Scientist: The surface to be covered is a short helical stretch, its flanking residues and a nearby proline-rich loop on 7,8-dihydroneopterin aldolase from Negativicoccus succinicivorans.

The target is: MDQIEMKGIAAFGYHGVLPQERELGQRFYADITLETDMTAIGRSDEIADGVNYAEVYQTAQKILMGAPVNTLEALVTNINAAILRAYPLVSAVTTTVYKPSAPVPGPLTHVAVTRREER

The starting minibinder, 91 residues long, is: SPKVAKYRGILRQLVAESDAAPDDDITAKILLFFLFKRLRDRLREMREDSEALRQARRDFRRAFRKLLGAMRAYYAARGRLAEYERDYGGQ

This is the structural model for those sequences.
Amino acid sequence: MDQIEMKGIAAFGYHGVLPQERELGQRFYADITLETDMTAIGRSDEIADGVNYAEVYQTAQKILMGAPVNTLEALVTNINAAILRAYPLVSAVTTTVYKPSAPVPGPLTHVAVTRREER
Amino acid sequence: SPKVAKYRGILRQLVAESDAAPDDDITAKILLFFLFKRLRDRLREMREDSEALRQARRDFRRAFRKLLGAMRAYYAARGRLAEYERDYGGQ
Repeated sequence: MDQIEMKGIAAFGYHGVLPQERELGQRFYADITLETDMTAIGRSDEIADGVNYAEVYQTAQKILMGAPVNTLEALVTNINAAILRAYPLVSAVTTTVYKPSAPVPGPLTHVAVTRREER
Repeated sequence: SPKVAKYRGILRQLVAESDAAPDDDITAKILLFFLFKRLRDRLREMREDSEALRQARRDFRRAFRKLLGAMRAYYAARGRLAEYERDYGGQ
């Protein structure tokens, strides 16, 4: 399936279970892969005939910066749902959200959650 | 500044939690370490020129050093100081 990849979408958000996480916030990152048939836009060269990835970027960033949720799982689910709802030409979406400052009892680079959902 | 007051409040909470954590509860101290680092980022990002912010940063540095010292003592007592320096050193 044809794909659009968007990597390193950065947004400041307040997601997490700990009260201090909800108060302090942190920068989250997202990678999004959109599966979409590009035949129409590839022929017409009209943005309206495909998925406008600038708008998908804004949709994802709004959720990352928006109302806090407890879990990364909810966050990727919310982003995937919003994208599938808003862009009928997307047949499947895969979102990964990265949490660099995850409060776990040991050293790691980040915690990340990936979820794929299809129409 | 409302943001400085907020961050000073959070620092007091972290200090209280750090002081209350038993010396051998390294899991609690590591979780606090990451919360302190996040607060450090918020304090570093601020651009205001105020005595309140300067005092908040001084108070932060004192509290963070105390937490790091307790963590280092834990690892040293168990022959694991190299692990501490690798994972938490250079703060």

Colleague: Every structure and binding effect here is a model's prediction, presumably a sensible guess but never a measurement. Each design is built on and compared with the best so far, called the template.

Scientist: What does R38M, in the binder's second helix, do?

Colleague: It is expected to give a stronger binder and becomes the template. The starting design has no reliable placement, whereas M38 rests against target E21, L24 and Q26. An uncharged, greasy side chain probably suits that leucine better than arginine does.

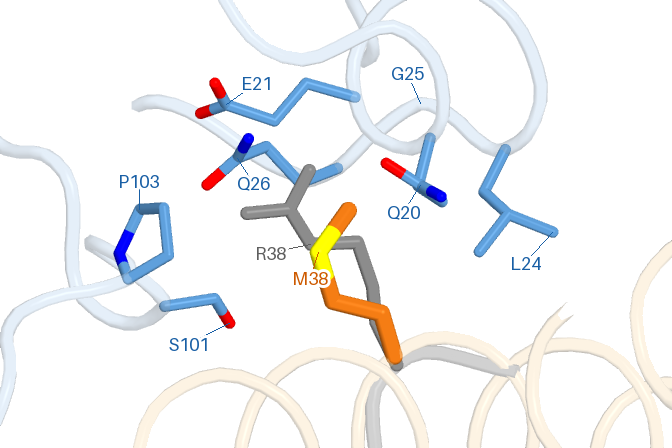
R38M, with the old side chain gray, the new one orange, and target residues including E21, L24 and Q26 blue. Here and below, any dashes link polar atoms that lie close in one sampled model; a bond that most other predictions lack is treated as absent in the text.

Scientist: And F34K/M38L, on the same helix?

Colleague: That design is far superior by the score, and both changes are kept. F34 lies against target P103 and G106; K34 still touches P103 and hydrogen-bonds to the backbone of target V104 and G106. L38 retains target E21 and L24 but leaves Q26. Lysine plausibly suits the loop's backbone carbonyls, though the credit cannot be divided.

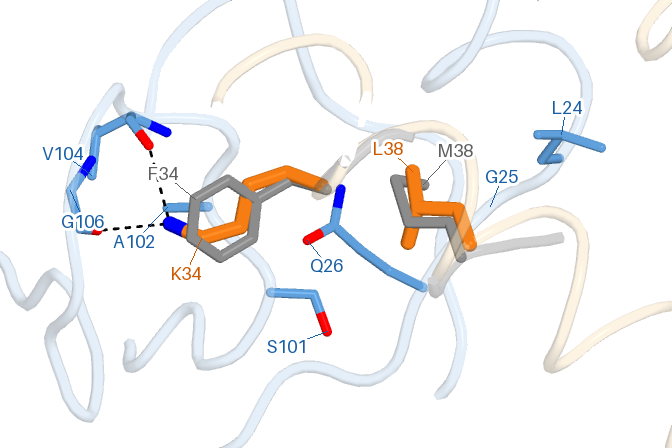
F34K/M38L near target L24, Q26, V104 and G106.

Scientist: How about L35M/L38T?

Colleague: A much weaker binder is expected. In helix 2, L35 touches target L18 and Q20, but M35 reaches only Q20. T38 keeps target L24 without E21, and binder K34 loses target P103. Thinner nonpolar packing may be the cost, from either change or both.

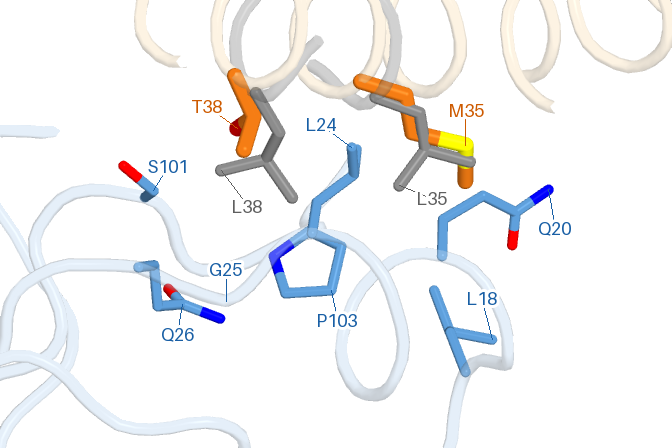
L35M/L38T beside target L18, Q20, L24 and P103.

Scientist: What happens with L35N/Y88I?

Colleague: It is far inferior by the score. The template has L35 against target L18 and Q20, and Y88, in helix 4, grazing target G106 and P107; this design cannot be placed reliably. I suspect the polar asparagine replacing a packed leucine, but its effect is not isolated.

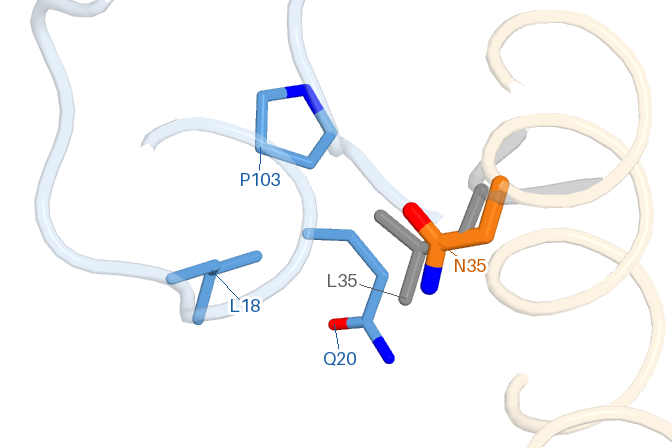
L35N with target L18, Q20 and P103.

Scientist: And L31D alone, in helix 2?

Colleague: That is expected to be a much weaker binder. L31 sits on target V104 and P105, while D31 finds no lasting partner. The binder shifts: its F33 and K34 pick up loop packing, but T27 leaves target P105 and K34 loses its backbone hydrogen bonds. A carboxylate probably fits this nonpolar patch poorly.

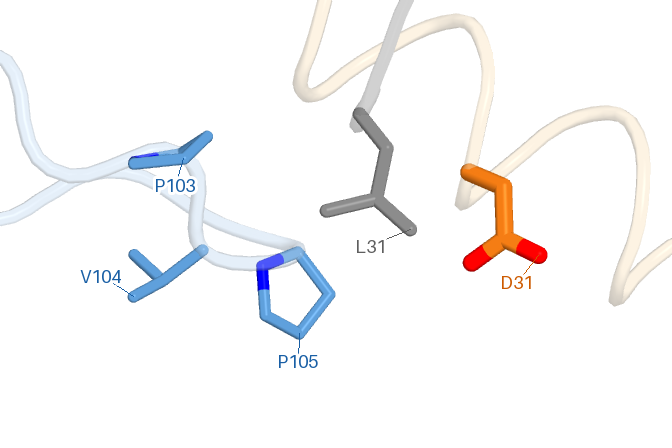
L31D next to target P103, V104 and P105.

Scientist: Further along that helix, what about R42T?

Colleague: By the score, it is far inferior. R42 lies against target F12 and L24 and hydrogen-bonds to the backbone of G25. T42 offers only a bond to the target L24 backbone. Binder K6 also loses its bond to target E23, although K34 gains packing on target V104. Threonine seems too short to replace arginine.

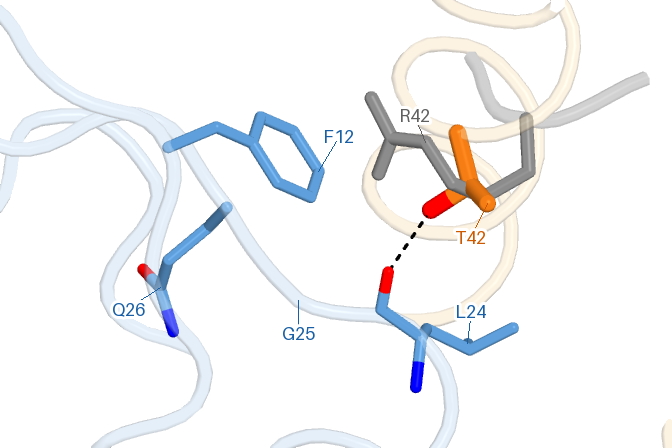
R42T with target F12, L24 and G25.

Scientist: How does Y7F/D87P fare?

Colleague: It is expected to be a far weaker binder. Either ring at position 7, in helix 1, touches target L24, but P87, in helix 4, loses the contact D87 makes with target P107. Proline may disturb that helix, though the missing tyrosine hydroxyl could also matter.

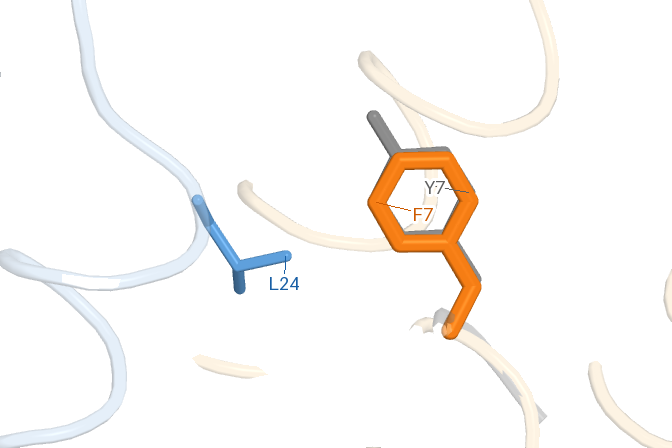
Y7F beside target L24.

Scientist: What about L38Y/L39W, neighbors in helix 2?

Colleague: This pair is far inferior by the score. Both leucines touch target L24, and L38 also meets target E21. With the aromatics, the model finds no dependable binding arrangement, perhaps because the rings crowd that spot.

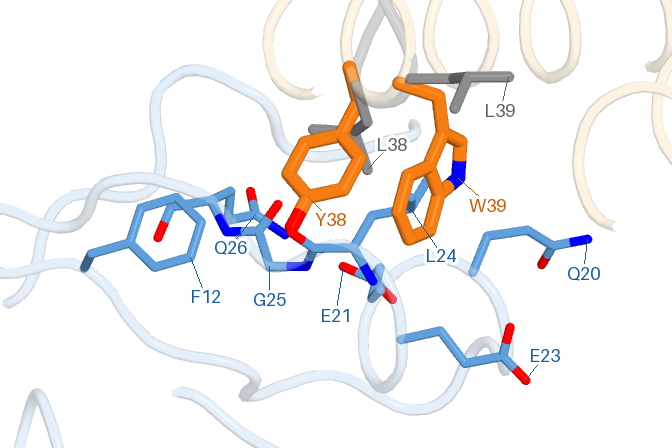
L38Y/L39W laid onto the template's pose, near target E21, L24 and Q26.

Scientist: And I30R/L38F?

Colleague: The expectation is a much weaker binder. R30, in helix 2, touches target P105 as I30 does. F38 keeps target E21 and L24 and adds Q20, Q26, S101 and P103. The contacts alone don't explain the drop; ring bulk or a charge beside proline might.

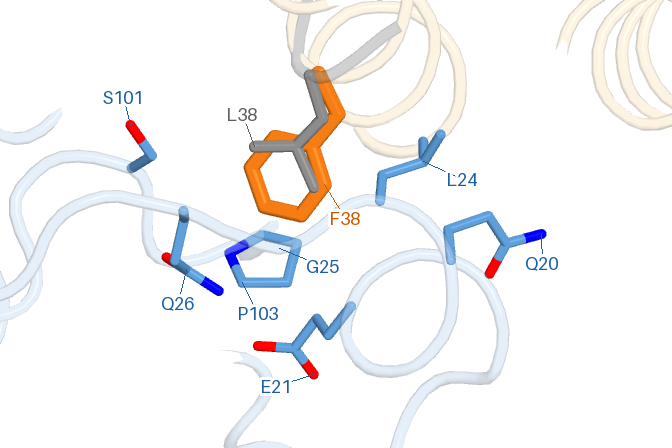
L38F among target Q20, E21, L24, Q26, S101 and P103.

Scientist: What does L35F/D87P give?

Colleague: A design far inferior by the score. F35 keeps target L18 and Q20 and adds E21 and P103, while binder K34 loses P103. Position 87 again lets go of target P107. The ring may intrude on the lysine's space, but the proline could equally be responsible.

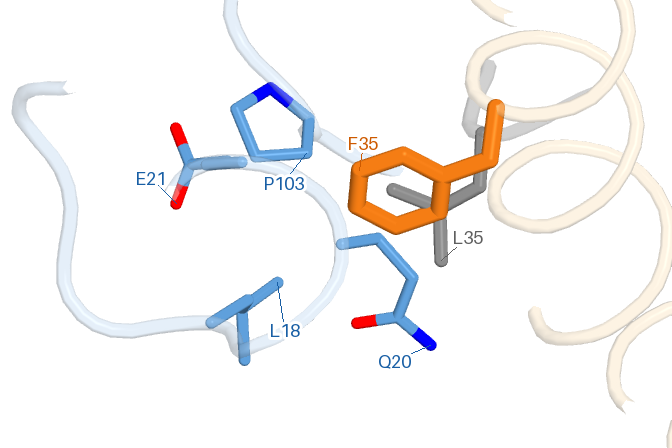
L35F with target L18, Q20, E21 and P103.

Scientist: How about I10L/K34S?

Colleague: It is expected to be a weaker binder. Position 10, in helix 1, touches target E23 and L24 either way, and binder L38 gains target Q26. S34 keeps target P103 and the bond to V104 but lacks the bond to G106. That suggests lysine's reach matters, although I10L may contribute.

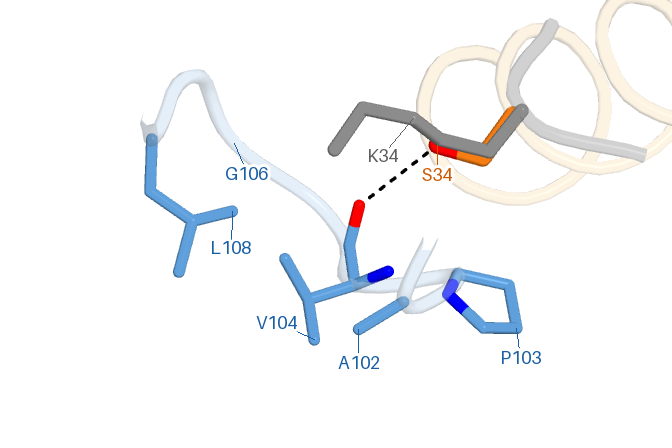
K34S near target P103, V104 and G106.

Scientist: And L31Y/L35Y?

Colleague: By the score, that is far inferior to the template. Each tyrosine keeps its leucine's partners and adds target P103, but binder K34 loses P103 and binder I10 loses target E23. The larger rings may push other side chains out of place.

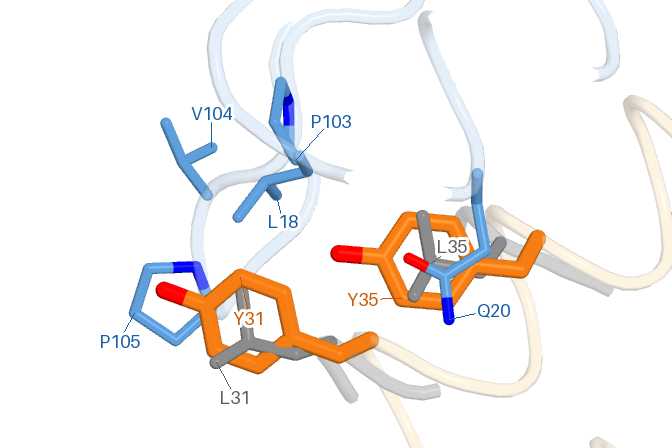
L31Y/L35Y with target L18, Q20, P103, V104 and P105.

Scientist: What happens with T27N/L31I, both in helix 2?

Colleague: A stronger binder is expected, and this becomes the template. N27 touches target P105 as T27 does, while I31 keeps target P105 and trades V104 for P103. In binder helix 1, L14 now meets target Q20 and E17 hydrogen-bonds to it. Isoleucine's different branching might improve the seating, but neither change is tested alone.

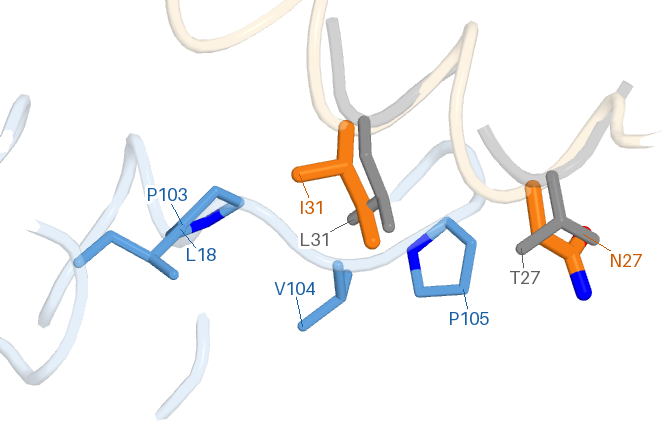
T27N/L31I beside target P103, V104 and P105.

Scientist: What about A70R/A73K, in helix 3?

Colleague: It is about level by the score, so the template stays. Neither position holds a target contact before or after, which probably explains the tolerance. A salt bridge appears between binder K6 and target E23 without evident benefit.

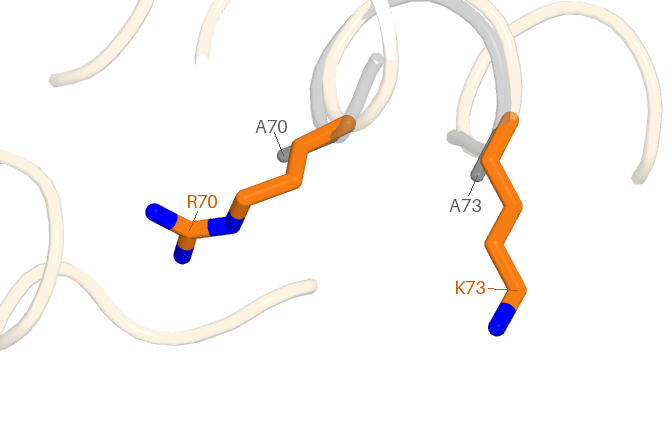
A70R/A73K, with no target residue close enough to draw.

Scientist: And R42N/D87T?

Colleague: That design is expected to be a much weaker binder. N42 retains packing and a backbone bond at target L24, but loses arginine's contact with target F12 and bond to G25. T87 still touches target P107. The shorter reach at 42 is the likelier cause, though unproven by this pair.

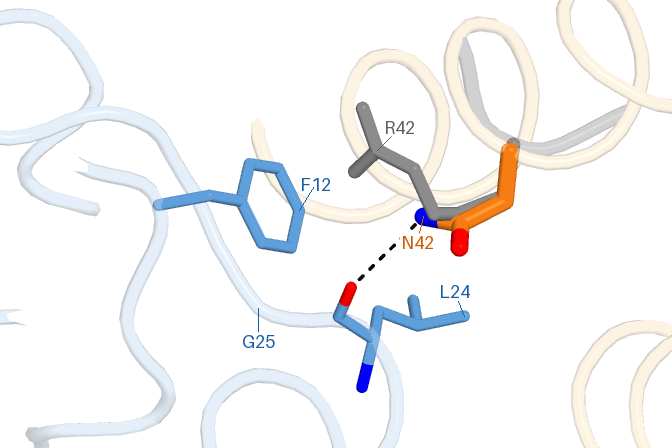
R42N near target F12, L24 and G25.

Scientist: How does E17L, in helix 1, compare?

Colleague: It is expected to bind about equally well and is not kept. The hydrogen bond from E17 to target Q20 gives way to a glancing touch. Binder Q13 bonds to Q20 instead, and binder K6 forms a salt bridge with target E23, possibly compensating.

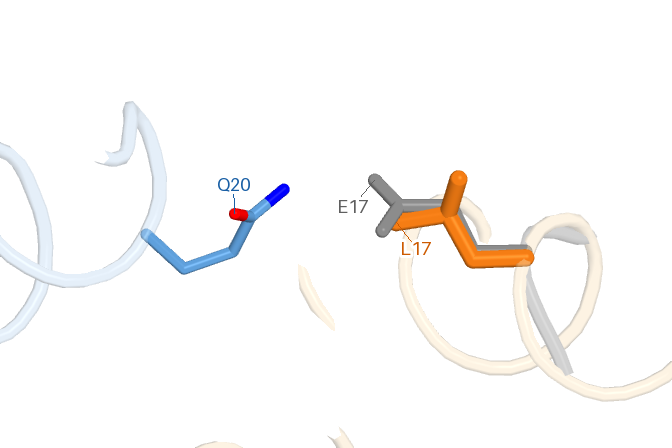
E17L beside target Q20.

Scientist: What does R42M do?

Colleague: It leaves the design far inferior by the score. Where R42 engages target F12, L24 and G25, the methionine design has no trustworthy placement. Methionine is long, but its side chain cannot donate hydrogen bonds, so length alone seems insufficient.

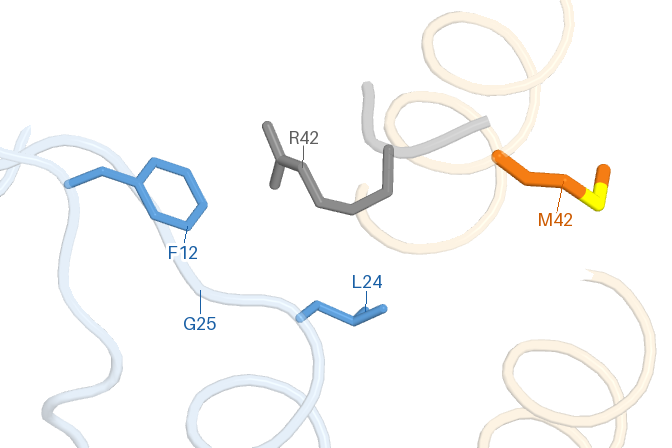
R42M laid onto the template's pose, with target F12, L24 and G25.

Scientist: Which design is best overall?

Colleague: The one carrying T27N/L31I/F34K/R38L relative to the start. It is expected to be a much stronger binder than the starting design, and its interface is predicted with confidence.

Its sequence is: SPKVAKYRGILRQLVAESDAAPDDDINAKIILFKLFKLLRDRLREMREDSEALRQARRDFRRAFRKLLGAMRAYYAARGRLAEYERDYGGQ

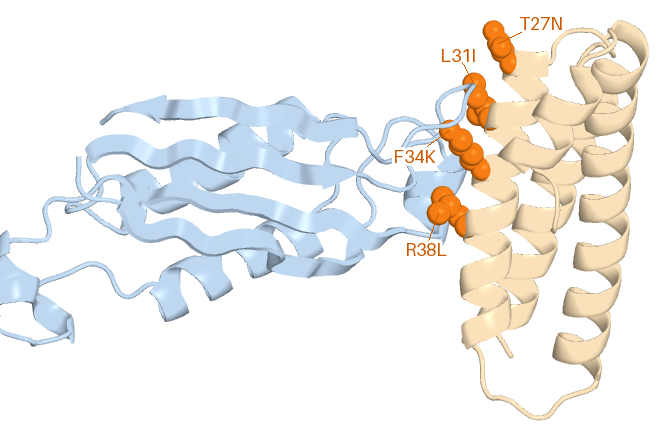
The whole final complex, with the target pale blue, the binder pale orange and side chains that differ from the start as orange spheres.

Scientist: So what does this target want from a binder?

Colleague: The predictions favor an interface carried by helix 2, with medium-sized aliphatic side chains: I30 and I31 against the target's loop prolines, L35 against target L18 and Q20, and L38 and L39 against target L24. They also favor long hydrogen-bond donors that reach the target backbone, K34 for V104 and G106, and R42 for L24 and G25. Helix 1 adds cover around target Q20, E23 and L24, and binder D87 touches target P107.

Binder positions 17, 70 and 73 tolerate the changes tried. The predictions argue most directly against aspartate at 31 and against replacing R42. From paired changes, and so less certainly, they disfavor aromatics at 31, 35, 38 and 39, small polar residues at 34, 35 and 38, and proline at 87.